Side-chain changes in a minibinder against an Aspergillus F-box domain protein

The binder covers a largely helical surface of an F-box domain protein from Aspergillus, where methionine, tyrosine and serine lie among arginines, and neighboring loops contribute histidine and tryptophan. The binder itself is an 88-residue helical miniprotein.

Target sequence, possibly one domain of the protein: MLTHIQHLPLELREKLALLPESPSREELYVLWTHLLQRYFPFPLHGSLPNLRDLPDETAVKYALGNHQDSESSHIALAVGREYGPFDRLSFLHVFCQAEPKEEWHLAEMQNKLKEEMMKSSHCQIARGRGMTIHGAIVVGREVEFYKMKRDGSFECMAWLAQEKKSLHILRDMRIITSHLMQISYEVRLCD

Starting binder: NALKDLLEIVKEMLDDPDFDEDSLFEIAELILDIPEGDLSKKEKEVLSKVFAKLLAFFTAFDDDDDDGNEKAKKVAKDIIKILEDALS

The two are predicted to dock like this:
Amino acid sequence: MLTHIQHLPLELREKLALLPESPSREELYVLWTHLLQRYFPFPLHGSLPNLRDLPDETAVKYALGNHQDSESSHIALAVGREYGPFDRLSFLHVFCQAEPKEEWHLAEMQNKLKEEMMKSSHCQIARGRGMTIHGAIVVGREVEFYKMKRDGSFECMAWLAQEKKSLHILRDMRIITSHLMQISYEVRLCD
Amino acid sequence: NALKDLLEIVKEMLDDPDFDEDSLFEIAELILDIPEGDLSKKEKEVLSKVFAKLLAFFTAFDDDDDDGNEKAKKVAKDIIKILEDALS
């Protein structure tokens, strides 16, 4: 059992242990939706498997959007806070891609991620909110995190004293989950 | 009182001989589980300080660090101090 994932529940640890060296896009989708659901309890397949604060009416309600373009090299995930029927403000975008193919390149994914994050930022600002928008690009077993401030500045985050941008999903899971927890706490403070 | 309950739990965890680096993730999850409506603005500010200590540890964590458990105990003691000061 890998020591870097012991803080996760058994079901997630088992999914990580079974993840191949070159995971498919669908395997990444399954893993990341369950990982995100731990920190942003949104319904999945019409149900909520583990509810923090629900049905407490003061609890934050989350929703997951996903989009898979048959011509796109990635699956786009969007986690948002739900304020009512058809009233969602996304704050975290996760793009999942298997190992690069000849037609894939990181810059194209970064541009598409930036576009989605900017749409979310504009929606937040239109509602009088200045929340930082977060993004992630998952390629194989690695992830890079991004943030967009209210002024539209877009940057790739660096870790371990600015030495590391790409986090390994197994070895760096403690950093990954700590960042997800930070985002979750930011959402709770944003009113 | 959410801060008092959290303080008692953290003290019990720190006294457990099995306390380790992963115990700090449990503390962070306990904070995330507190209903927003149970927290005053001042309590939210206190918990933001506690959470900042936790995140600093997590982002600096190195699996090759032989004294990681002792560093985690230090963070837990810092958290206790923050909570005690807020409750005094």

All structures and binding effects described here are computed, and experiments might show otherwise. Each mutant is made from and compared with the template, the best binder so far, which at first is the starting design.

1. I34H changes a loop isoleucine that makes a backbone hydrogen bond with target R188. Predicted binding is about the same, and the template is retained. The histidine only grazes R188, which suggests that the original bond contributes little.

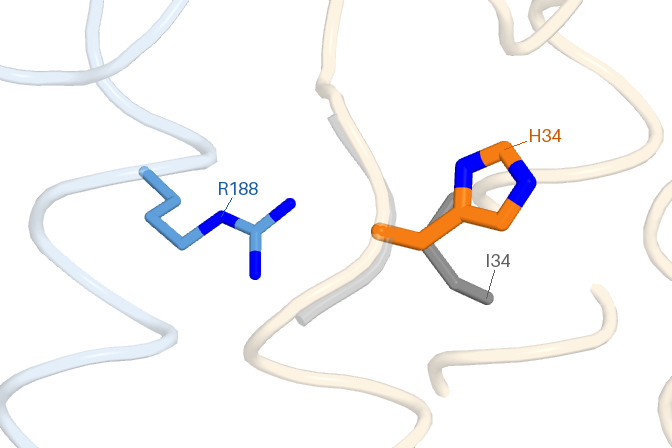
I34H beside target R188, with the old side chain in gray, the new one in orange and the target in blue. The close-ups each come from a single predicted structure, whose polar contacts are dashed; some don't hold up in repeat predictions, and the text doesn't count them.

2. F58M replaces a phenylalanine in binder helix 3 that rests against target S178. The change is computed to be strongly favorable, and this mutant becomes the template. M58 makes a backbone hydrogen bond with S178, while target Y185 gains a hydrogen bond from binder S48 and loses its packing with binder I31. A flexible side chain may let the helix settle better than a rigid ring does.

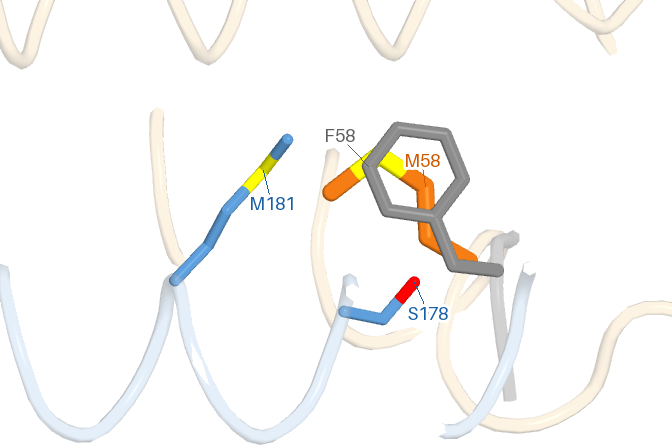
F58M with target S178 and M181.

3. E21S/E36G removes two glutamates: E21 in helix 2 has no persistent target contact, and E36 in a loop lies against target R188. The pair is computed to be neutral and is not kept. S21 also lacks a steady partner, and G36 hardly reaches R188. Neither glutamate appears essential in this template.

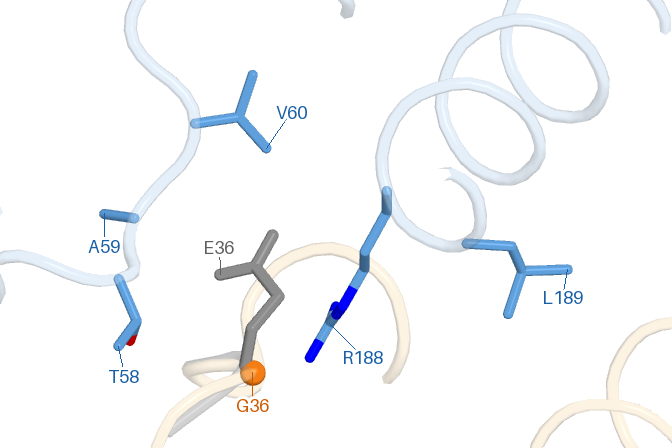
E36G with target T58, A59, V60, R188 and L189.

4. L32I alters a helix 2 leucine that packs against target M181, S184, Y185 and R188 and shares a backbone hydrogen bond with R188. Predicted binding is weaker, so leucine stays. The binder shifts, and I32 meets target Y39 instead. Binder E26 and E29 now touch target H7, and binder A28 touches target M181, but binder M58 and D63 lose their hydrogen bonds to target S178 and H4, respectively. Isoleucine branches closer to the backbone than leucine and probably fits this patch less well, despite being similarly hydrophobic.

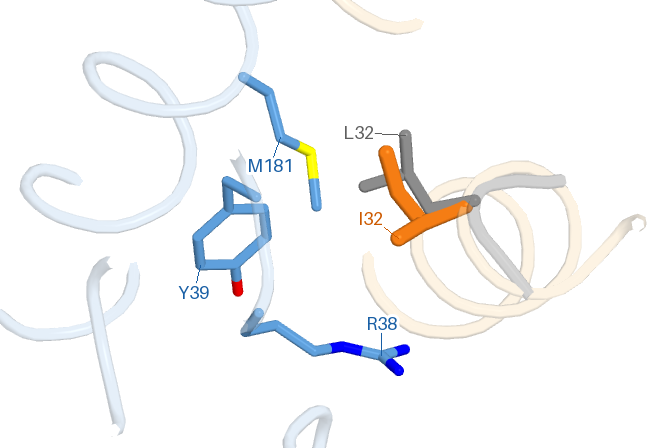
L32I with target R38, Y39 and M181, the old binder superimposed on the new pose.

5. E29D shortens a helix 2 glutamate that forms a salt bridge with target R38 and contacts target M181. The change is computed to be favorable and is carried forward. D29 keeps the salt bridge, and binder A28 takes over the packing against M181. The shorter acid may preserve the charge pair while allowing a closer fit beside it.

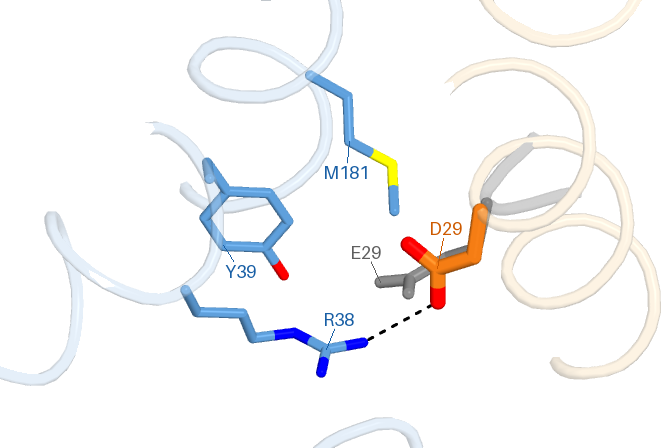
E29D with target R38, Y39 and M181.

6. D29G removes the side chain of that same aspartate, the partner of target R38. Predicted binding is much weaker, and the template keeps D29. Glycine makes no salt bridge and merely brushes target M181, which also loses its packing with binder F25. The missing charge pair is a likely cause, perhaps compounded by glycine's tendency to destabilize helices. A new salt bridge between binder E36 and target R188 does not compensate.

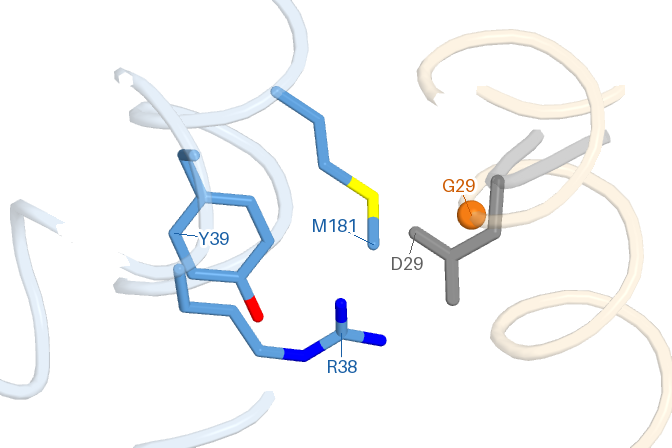
D29G with target R38, Y39 and M181.

7. M58S/T59I changes neighbors in helix 3, where M58 has its backbone hydrogen bond with target S178 and T59 leans on target W159. Predicted binding is essentially unchanged, and neither change is adopted. S58 hydrogen-bonds to S178 and contacts target R174 and I175, while I59 spans target W159, L160 and I175. Binder E21 gains a salt bridge with R174, but backbone hydrogen bonds with target Y185 and R188 disappear. Gains and losses may cancel, although the effects of the two changes cannot be separated.

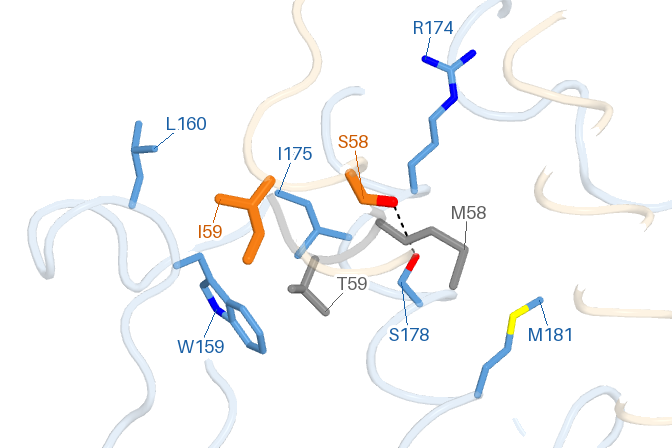
M58S/T59I with target W159, L160, R174, I175, S178 and M181.

8. D22N puts an amide in place of a helix 2 carboxylate that touches target H7 and forms a salt bridge with target R174. The change is computed to be strongly unfavorable, and the template stands. N22 makes only a hydrogen bond to R174. Losing the charge appears costly in this setting, even though binder E21 picks up a salt bridge with the same arginine.

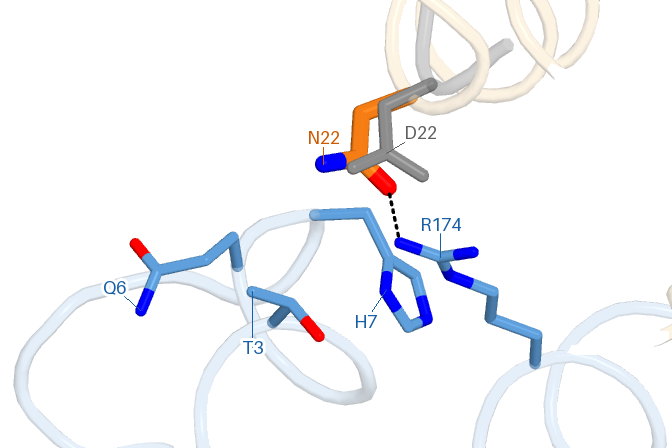
D22N with target T3, Q6, H7 and R174.

9. L32E/S48F changes two partners of target Y185. Binder L32 packs against it and against target M181 and S184, with a backbone hydrogen bond to target R188, while S48 hydrogen-bonds to it from binder helix 3. Predicted binding is far weaker, and the mutant is discarded. The binder cannot be placed reliably, so its new contacts are unknown. A charge on a hydrophobic patch, a bulky ring replacing a small hydroxyl, or both could be responsible.

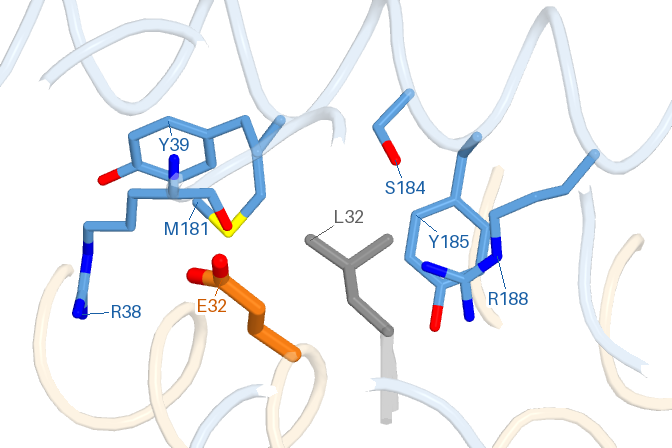
L32E with target R38, Y39, M181, S184, Y185 and R188.

10. D63P replaces a loop aspartate that rests on and hydrogen-bonds to target H4 and pairs with the charge of target R174. The change is computed to be unfavorable and is dropped. Proline holds no lasting contact with the target. The loss of these polar interactions probably explains the result, though a stiffer loop may contribute.

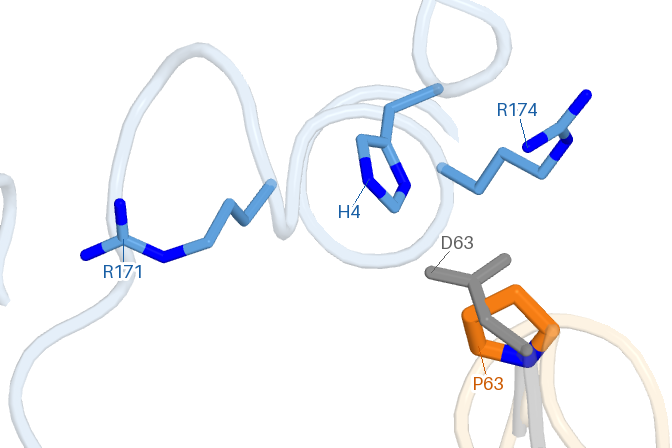
D63P with target H4, R171 and R174.

11. F51E substitutes glutamate for a helix 3 phenylalanine lying against target M181 and Y185. Predicted binding is much weaker, so F51 remains. No dependable arrangement of the complex emerges. Glutamate presumably cannot reproduce the ring's nonpolar packing, and burying its charge would mean stripping away water at a cost.

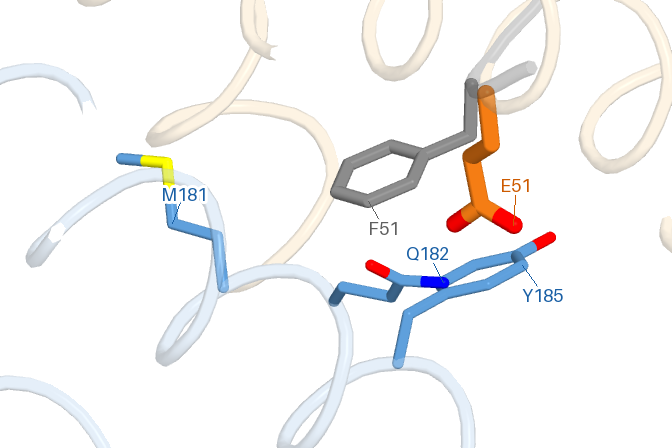
F51E with target M181, Q182 and Y185, the mutant superimposed on the template's pose.

12. D22N/T59V changes the aspartate that engages target H7 and R174 together with the threonine on target W159. Predicted binding is stronger, and both changes enter the template. N22 only skims target Q6 and H7, whereas V59 packs against target W159, L160 and I175. Binder E21 forms a salt bridge with R174 and binder E36 reaches target A59, although backbone hydrogen bonds with target Y185 and R188 are lost. Because D22N alone is strongly unfavorable on the same template, T59V accounts for the reversal, plausibly because a methyl suits this nonpolar patch better than a hydroxyl. Valine is untested with D22, and the similar packing of I59 in mutant 7 brings no net gain, so the benefit may depend on context.

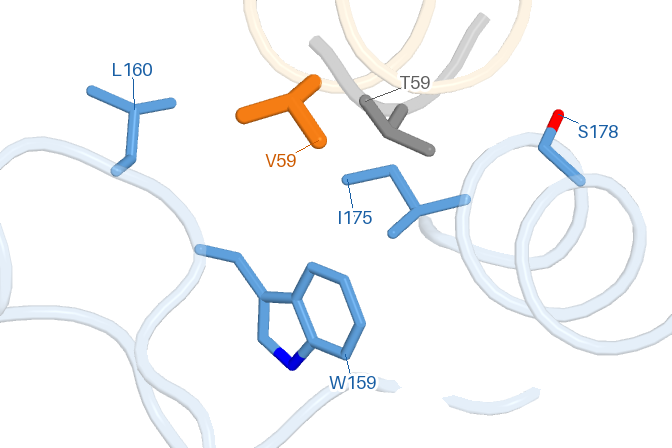
T59V with target W159, L160, I175 and S178.

13. D33E/A60S alters residues in helices 2 and 3, neither of which now holds a steady target contact. The combination is computed to be neutral, leaving the template as it is. E33 just reaches target R52 and S60 just reaches target L160, probably too lightly to matter.

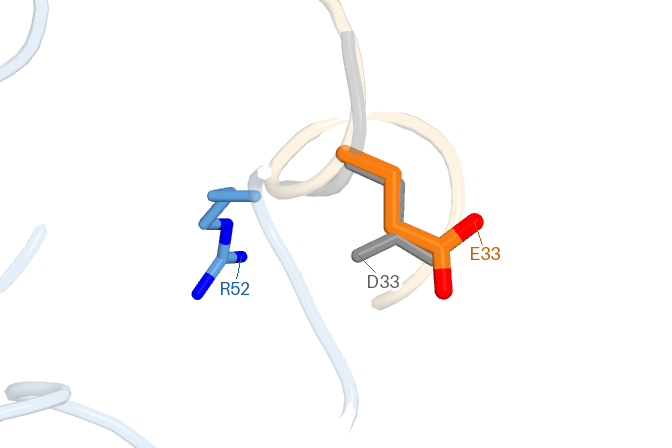
D33E with target R52.

14. L39D replaces a loop leucine in only marginal contact with target Y185. The change is computed to be strongly unfavorable and is not kept. D39 forms a salt bridge with target R188, and backbone hydrogen bonds form with R188 and Y185. However, binder L32 no longer packs against R188, binder E21 loses its salt bridge with target R174, and binder E36 loses its hydrogen bond to the backbone of target V60. Leucine may support the shape of the binder's loop, a role that its target contacts would not reveal.

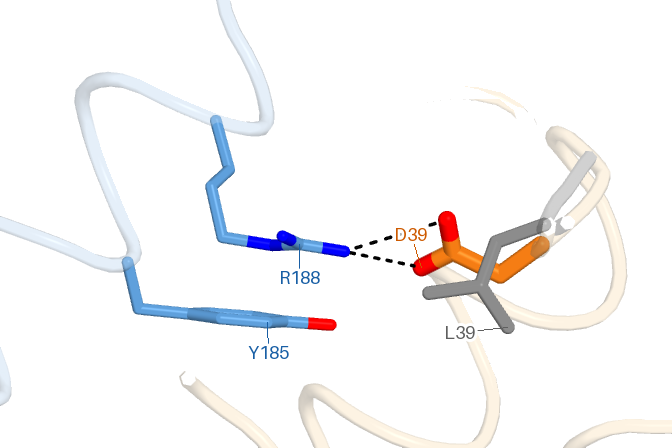
L39D with target Y185 and R188.

15. A60S, now alone, adds a hydroxyl to a helix 3 alanine with no regular target partner. Predicted binding is about the same, and alanine is retained. Serine likewise finds no steady partner, consistent with a position outside the working interface.

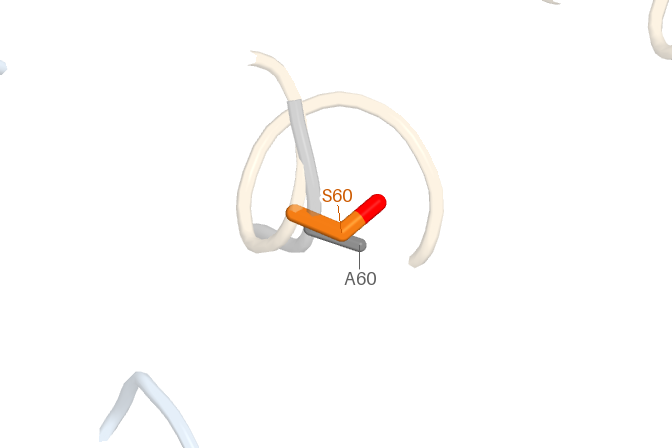
A60S, with no target residue near enough to be drawn.

The best design is mutant 12, which carries D22N/E29D/F58M/T59V relative to the start. Its predicted binding is much stronger than that of the starting binder, and its interface is modelled with confidence.

Final binder: NALKDLLEIVKEMLDDPDFDENSLFEIADLILDIPEGDLSKKEKEVLSKVFAKLLAFMVAFDDDDDDGNEKAKKVAKDIIKILEDALS

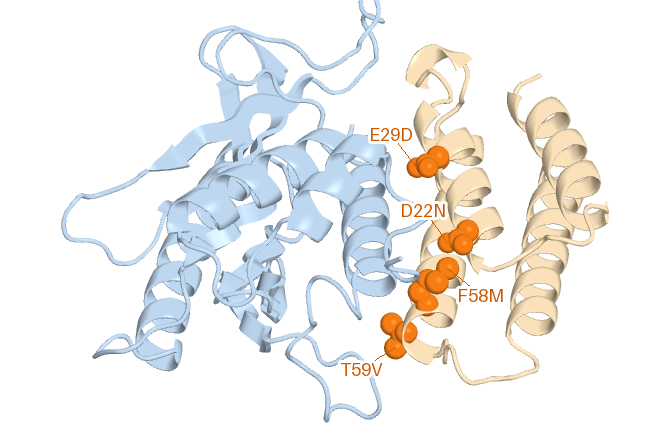
The final complex, with the target in pale blue, the binder in pale orange and side chains that differ from the start as orange spheres.

The predictions favor a hydrophobic center, with binder F25, A28, I31, L32, L47 and F51 covering target M181 and Y185. Leucine is preferred to isoleucine at binder position 32, and phenylalanine to glutamate at 51. Further along helix 3, methionine is favored over phenylalanine at 58, and valine at 59, at least alongside N22, suits the patch formed by target W159, L160 and I175.

Around this center, the predictions favor acids facing the target's arginines. A short aspartate at binder position 29 pairs with target R38, and binder D63 engages target H4 and R174. Binder E21 and E36 pair with target R174 and R188 in the final complex, though their removal is tolerated in an earlier template. The changes to avoid are adding charge to the hydrophobic center or at binder position 39, removing the acid at 29 or 63, and neutralizing binder D22 on its own.